# Nanobody variants against a DUF2249 domain-containing protein

The target is a DUF2249 domain-containing protein from unclassified Gammaproteobacteria.

Target sequence: MRAKEITLDACDLEPPEPYELATAALKNLQPGEYVRLLIPRQPRILYPWLAEHSFMATTRRINDELFEIFIWAGHDTDTGSEINHMLK

Starting nanobody, numbered sequentially along the chain: QVQLVESGGGLVQTGGSLRLSCAASGRSFFDLAMGWFRQAPGKEREFVSSILVVLRRTFYANSVKGRFTISRDNAKNTVYLQMNSLKAEDTAVYYCAASLYVSPGTSNPENYDYWGQGTQVTVSS

A model of the two together, with the target as the first chain:
């Protein structure tokens, strides 16, 4: 996989820290990079923010206490394709 | 690419102080997780301190708590390590590191992707 992962482990963080961490990383996201957010609950306020700022996201539930959220810039179609392939 | 350059090392007497600086160049994203490690001759590289800048959270090895302070100057893209009450066992090469794996308290050097060249700190008795 040529895309570069930025992993944000928010499992031991408290709201709104996961939102603050994710939005800061995404505001500085470079071409060919994507965020993998690890979080114990789905971040309801993050999804509207992603849509507003033209980010794409795919969420996987790993277990009852762990979600993975893959986030990339909507215009970065090469990175999006690599993520889709990885998640098959 | 990210480059990290340490400075501020030198020779200091026991009980003295030094301030190390780590200037990052390239992308500023490395502000998310940065740390300091040290390595004495014949020993493994050991965790000293780390910072999650966005969240303003800092972490310290037990051996340096109360004596060392990590901080960041966002305008200068620079991380500092203020070292007070220095002891002979603080003698080491100090390395700055940056990680694309952002987690509270990341102390494993294998989780850091970028490393500086190191700066020598020598504490004489």
């Amino acid at each position: 996989m040529r895309a570069k992962e930025i992993t944000l482990d928010a499992c031991d963080l408290e709201p709104p820290e996961p939102y603050e961490l994710a939005t800061a990383a995404l505001k500085n996201l470079q071409p060919g990079e994507y965020v993998r957010l690890l979080i114990p609950r789905q971040p309801r306020i993050l999804y509207p923010w992603l849509a507003e700022h033209s980010f794409m996201a795919t969420t996987r539930r790993i277990n009852d206490e762990l979600f993975e959220i893959f986030i990339w810039a909507g215009h970065d179609t090469d990175t999006g394709s690599e993520i889709n392939h990885m998640l098959k | 690419q990210v480059q990290l350059v340490e400075s501020g090392g030198g020779l200091v007497q026991t009980g003295g102080s030094l301030r190390l600086s780590c200037a990052a160049s390239g992308r500023s994203f490395f502000d998310l997780a940065m740390g300091w490690f040290r390595q004495a001759p014949g020993k493994e590289r050991e965790f000293v301190s780390s910072i999650l800048v966005v969240l303003r959270r800092t972490f310290y090895a037990n051996s340096v708590k109360g004596r060392f302070t990590i901080s960041r100057d966002n305008a200068k893209n620079t991380v500092y390590l203020q070292m007070n009450s220095l002891k002979a066992e603080d003698t080491a090469v100090y390395y700055c590191a940056a990680s694309l794996y952002v987690s509270p308290g990341t102390s494993n050097p294998e989780n850091y992707d970028y490393w500086g060249q190191g700066t020598q700190v020598t504490v004489s008795s």

All structures are computed, and every binding outcome is a prediction drawn from a modelled interface rather than a measurement.

(1) Leu55Thr. Leu55, in the binder's CDR2, packs against target Leu13 and Glu17. Benchmarked against the starting design, the first reference, this variant ranks far lower for predicted binding. The model finds no reliable placement for it. Threonine is shorter and more polar than leucine, and probably cannot cover the hydrophobic surface offered by target Leu13.

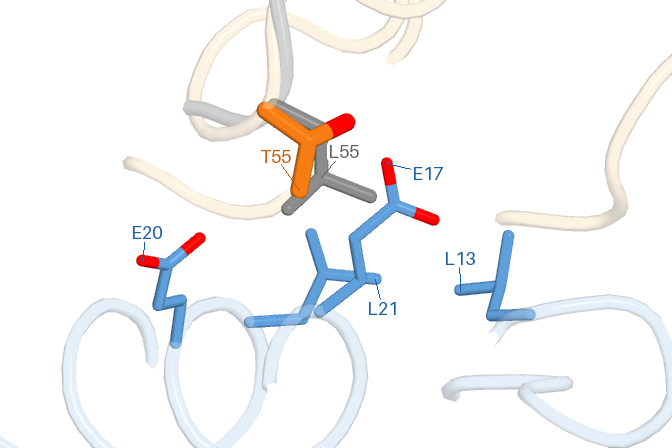
Leu55Thr beside target Leu13, Glu17, Glu20 and Leu21, with the old side chain in gray, the new one in orange and target residues in blue. These views use one predicted model apiece and draw its polar contacts as dashes; the text follows the consensus of the predictions, so the two can differ.

(2) Tyr101Pro. Tyr101, in CDR3, rests on target Thr7, between binder residues whose backbones hydrogen-bond to that target strand. The variant is predicted to associate much less readily than the reference. No dependable complex emerges. Proline removes the aromatic ring and constrains the backbone, and either change could disturb the pairing of CDR3 with the strand.

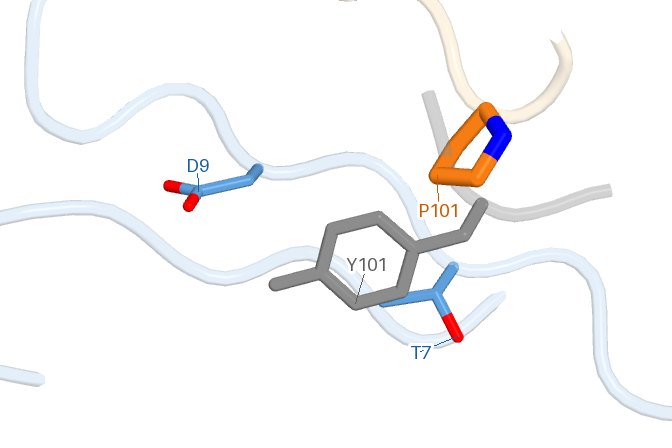
Tyr101Pro with target Thr7 and Asp9.

(3) Ser28Thr. The binder's Ser28, in CDR1, hydrogen-bonds to the target's Asn28. Predicted target engagement improves, and the variant becomes the reference. Thr28 keeps that bond and adds one through its backbone, while binder Asp31 now packs on target Ala24 and Asn28 and hydrogen-bonds to the latter. Threonine retains a hydroxyl but is more restricted in conformation, which may help this version of CDR1 settle against the target helix.

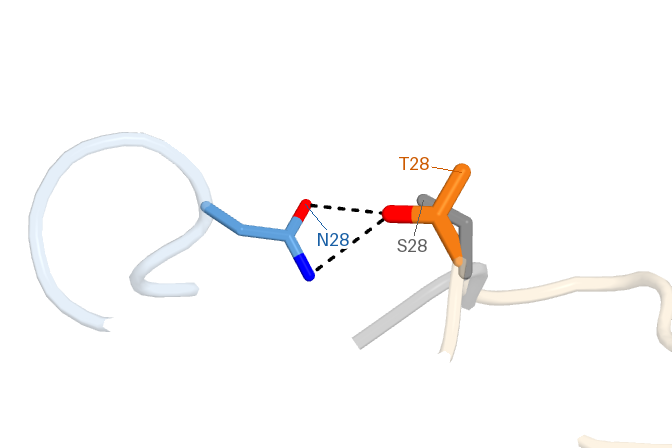
Ser28Thr with target Asn28.

(4) Arg57His. Arg57, in CDR2, forms a salt bridge with target Glu17. Compared with the reference, the variant is expected to bind far more weakly. Its position on the target is uncertain. Histidine is shorter than arginine and mostly uncharged at neutral pH, so it is unlikely to replace the ion pair.

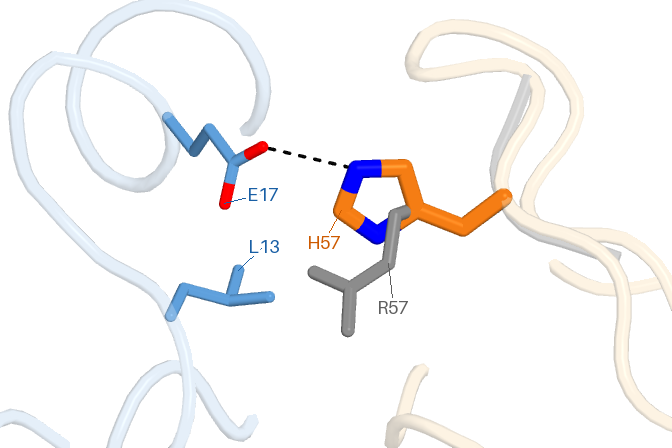
Arg57His with target Leu13 and Glu17.

(5) Ser103Gly. Ser103, in CDR3, lies against target Asp9 and hydrogen-bonds to it. The model indicates that the mutation strengthens the interface, and it is carried forward with Thr28. Gly103 only grazes Asp9, but binder Pro104 now packs on that residue; binder Asp31 stops packing on target Asn28. Glycine's backbone freedom may let the loop seat its proline more favorably, outweighing the lost hydrogen bond.

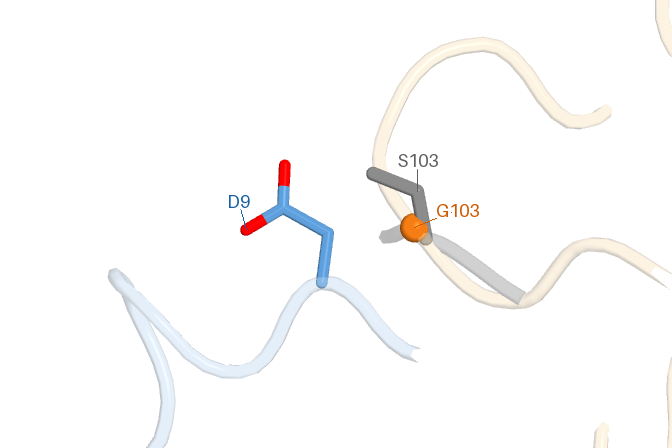
Ser103Gly with target Asp9.

(6) Thr28Ser + Phe29Ile. In the reference, binder Thr28 bonds to target Asn28 through its backbone, and Phe29, which initially packed on target Ile6 and Ala25, has no persistent contact. The predicted effect of the pair is much weaker binding. Ser28 keeps the backbone bond, and Ile29 stays off the target. Binder Phe30, Asp31 and Val54 gain packing on target Ala24, Asn28 and Leu21, respectively, while binder Arg27 leaves target Gln30 and Val54 leaves target Glu20. The loops appear to shift, but this variant cannot separate the effects of its two mutations.

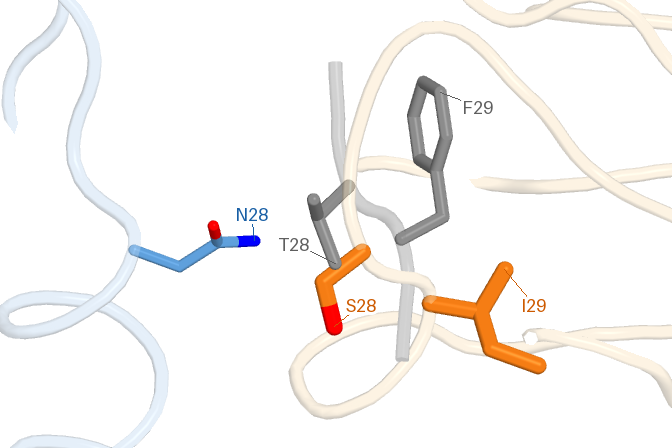
Thr28Ser + Phe29Ile with target Asn28.

(7) Leu32Phe. Leu32, in CDR1, makes only glancing contact with target Ile6. Against the reference, the variant ranks far lower for computed binding. Phe32 has no lasting contact with the target, although binder Val54 gains packing on target Leu21. The contacts do not account for so large a drop; the bulkier ring may fit poorly among the binder's own loops.

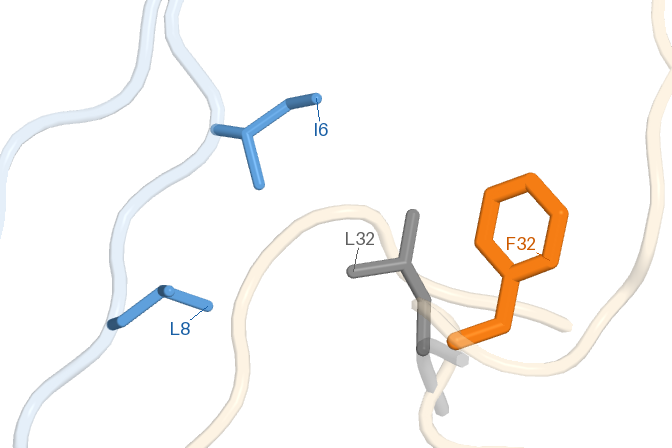
Leu32Phe with target Ile6 and Leu8.

(8) Asp31Ser. Binder Asp31 packs on target Ala24 and Ala25 and hydrogen-bonds to the Ala25 backbone and to Asn28. The modelled variant associates far less readily than the reference. Ser31 disengages, and binder Phe30 and Leu32 pack on target Asn28 and Ala25 instead. The backbone bonds from binder Thr28 to target Asn28 and from binder Leu100 to target Thr7 are lost. This suggests that Asp31 holds the present CDR1 arrangement in place, with consequences that reach CDR3.

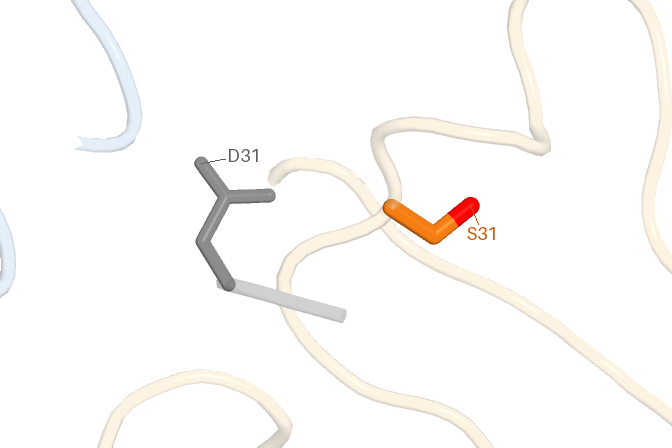
Asp31Ser, with the old binder laid onto the new pose and no target residue near enough to draw.

(9) Arg57Asn. The mutation replaces the CDR2 arginine that pairs with target Glu17. Predicted engagement is sharply reduced, and the model cannot settle on a binding mode. Asparagine can hydrogen-bond but is short and neutral. Together with the histidine result, this points to a need for positive charge, long reach or both.

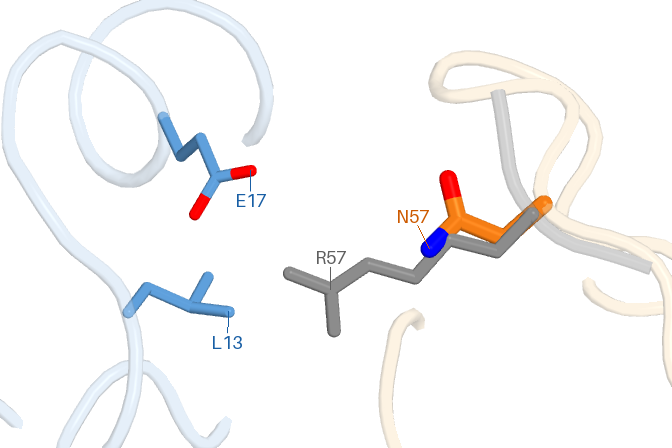
Arg57Asn, laid onto the earlier design's pose, with target Leu13 and Glu17.

(10) Tyr101Leu. Binder Tyr101 still packs on target Thr7. The variant is expected to bind much more weakly than the reference. Leu101 preserves that contact, binder Val54 gains target Leu21, and binder Asp31 loses target Ala24. These small changes do not explain the result. Since neither leucine nor proline substitutes well, the tyrosine ring or its hydroxyl probably supplies something beyond simple contact, perhaps support for the shape of CDR3.

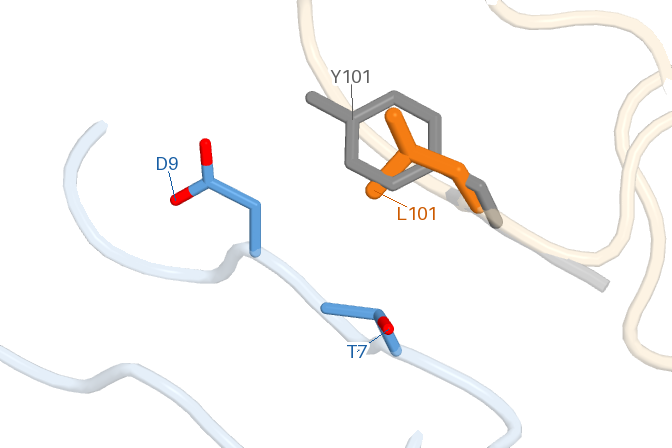
Tyr101Leu with target Thr7 and Asp9.

(11) Asp31Pro. Binder Asp31 engages Ala24, Ala25 and Asn28 on the target helix. According to the model, the mutation greatly weakens the interface. Pro31 does not hold onto the target, and binder Thr28 loses its backbone bond to target Asn28. Binder Phe30 and Leu32 move onto target Asn28 and Ala25, and binder Val54 onto target Leu21. The resemblance to Asp31Ser suggests that, with Phe30 present, replacing the aspartate sends CDR1 into a less favorable arrangement.

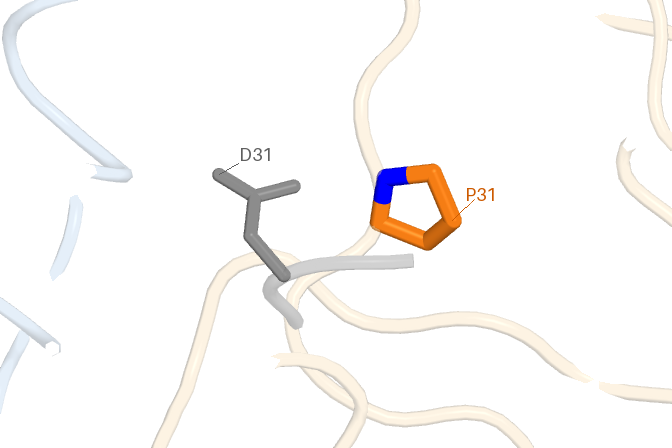
Asp31Pro, shown with the old binder superposed on the new pose and no target residue within drawing range.

(12) Phe30Gly + Asp31Gly. Binder Phe30 has no persistent target contact, whereas Asp31 packs and hydrogen-bonds along target Ala24, Ala25 and Asn28. The expected effect is stronger binding, and both glycines join the reference. Gly30 brushes target Ala24 and Asn28, and Gly31 lightly touches these as well as Leu21 and Ala25. Binder Leu52, in CDR2, gains packing on target Leu21, while binder Thr28 loses its backbone bond. A flexible segment without side chains may lie closer to the alanine-bearing helix face and let CDR2 approach. Neither glycine is tested alone, so the gain belongs to the pair.

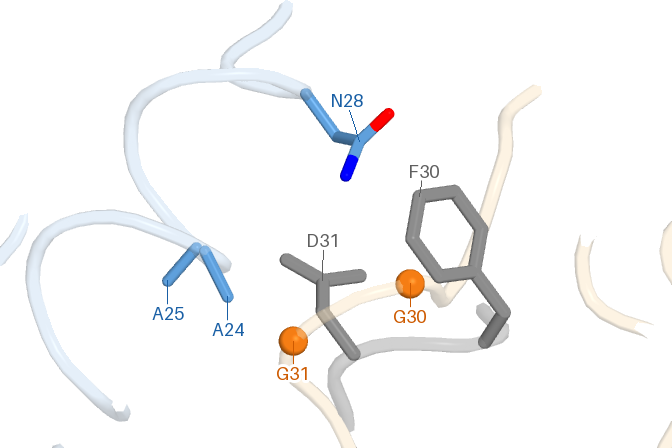
Phe30Gly + Asp31Gly with target Ala24, Ala25 and Asn28.

(13) Arg56Gly + Tyr101Leu. Arg56, in CDR2, makes no steady contact with the target, and Tyr101 packs on target Thr7. The variant ranks far below the reference for predicted binding. Gly56 remains out of contact and Leu101 keeps Thr7, but binder Leu52 and Val54 release target Leu21 and Glu20, and binder Tyr114 loses its hydrogen bond to target Lys4. Tyr101Leu alone was already costly in an earlier reference and may suffice here; the contribution of Arg56Gly is unresolved.

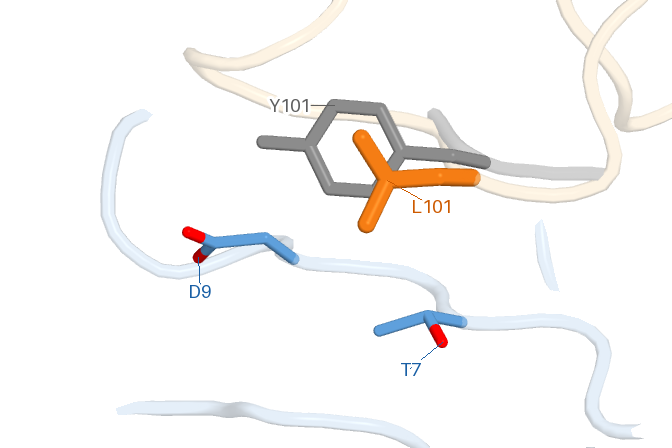
The Tyr101Leu site of the double variant, with target Thr7 and Asp9.

(14) Phe29Ile. Binder Phe29 has no lasting target contact in the reference. The variant is predicted to associate less readily. Ile29 also stays off the target, yet binder Arg27, Leu52 and Val54 lose their packing on target Gln30, Leu21 and Glu20, respectively. Binder Leu55 gains packing on target Glu20, and binder Tyr101 a hydrogen bond to target Asp9. The effect appears indirect: the phenyl ring may support CDR1 from within, a role that could also bear on variant 6.

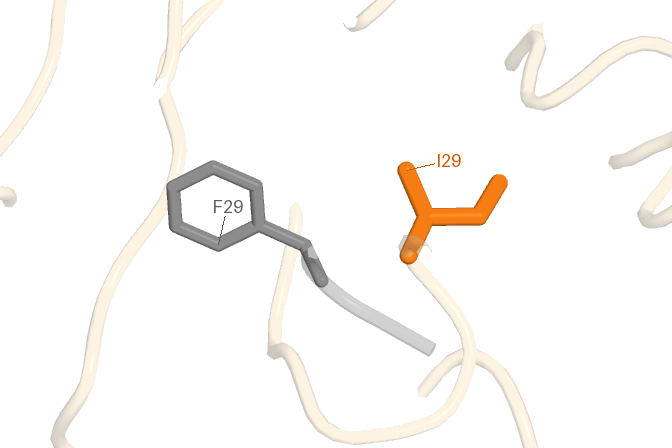
Phe29Ile, with no target residue close enough to be drawn.

(15) Thr28Ser + Asn108Arg. Binder Thr28 packs on and hydrogen-bonds to target Asn28, while Asn108, in CDR3, has no regular target contact. Predicted engagement is comparable to that of the reference, which is retained. Ser28 reproduces the threonine's interactions, and Arg108 does not engage the target. Threonine's earlier advantage may have faded in the glycine-containing loop, although offsetting effects of the two mutations cannot be excluded.

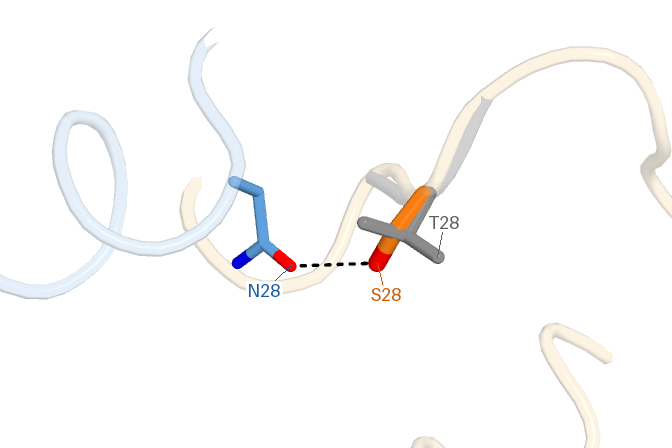
The Thr28Ser site of the double variant, with target Asn28.

(16) Leu100Ile. Leu100, in CDR3, packs on target Lys4 and Ile6 and pairs backbone to backbone with Thr7. The variant is expected to bind far more weakly than the reference. Ile100 keeps the packing but loses the backbone bond, and binder Arg27 and Leu52 come away from target Gln30 and Leu21. Isoleucine branches next to the backbone, which may push CDR3 out of alignment with the strand despite its similar size and hydrophobicity.

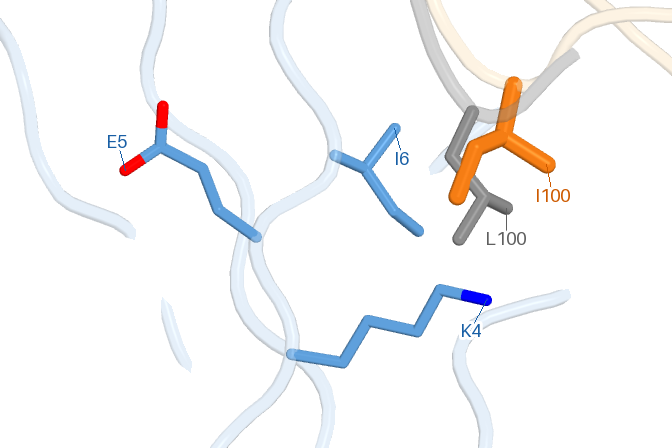
Leu100Ile with target Lys4, Glu5 and Ile6.

The best design overall is variant 12, carrying Ser28Thr + Phe30Gly + Asp31Gly + Ser103Gly. It ranks far above the starting design for predicted binding, and its interface is modelled with confidence.

Final sequence: QVQLVESGGGLVQTGGSLRLSCAASGRTFGGLAMGWFRQAPGKEREFVSSILVVLRRTFYANSVKGRFTISRDNAKNTVYLQMNSLKAEDTAVYYCAASLYVGPGTSNPENYDYWGQGTQVTVSS

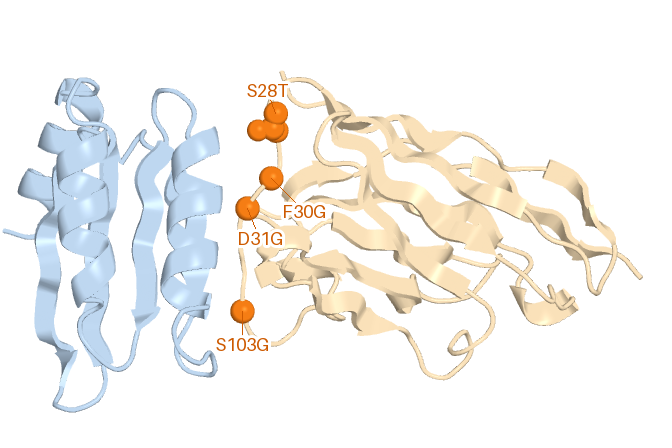
The final complex, with the target in pale blue, the binder in pale orange and side chains that differ from the start as orange spheres.

The predictions favor a binder that pairs with the target's strand while covering the neighboring helix. In CDR3, Leu100 and Val102 make backbone bonds along target Thr7 and Asp9, and their side chains pack on target Lys4, Ile6, Leu8 and Leu21. Leucine is preferred to isoleucine at binder position 100, tyrosine to leucine or proline at 101, and glycine to serine at 103, with Pro104 resting on target Asp9. Binder Tyr114 adds a hydrogen bond to target Lys4.

In CDR2, the model favors hydrophobic Leu55 over target Leu13 and long, positively charged Arg57 opposite target Glu17; shorter polar replacements should be avoided. Binder Leu52 and Val54 cover target Leu21, although neither is varied here.

In CDR1, binder Arg27, also untested, forms a salt bridge with target Glu33, and a small hydroxyl-bearing residue at binder position 28 suits target Asn28. Paired glycines at binder positions 30 and 31 fit the helix face around target Ala24 and Ala25, whereas serine or proline at 31 beside Phe30 is disfavored. The predictions also favor keeping binder Phe29 rather than isoleucine and Leu32 rather than phenylalanine, even though neither retained residue holds a steady contact with the target.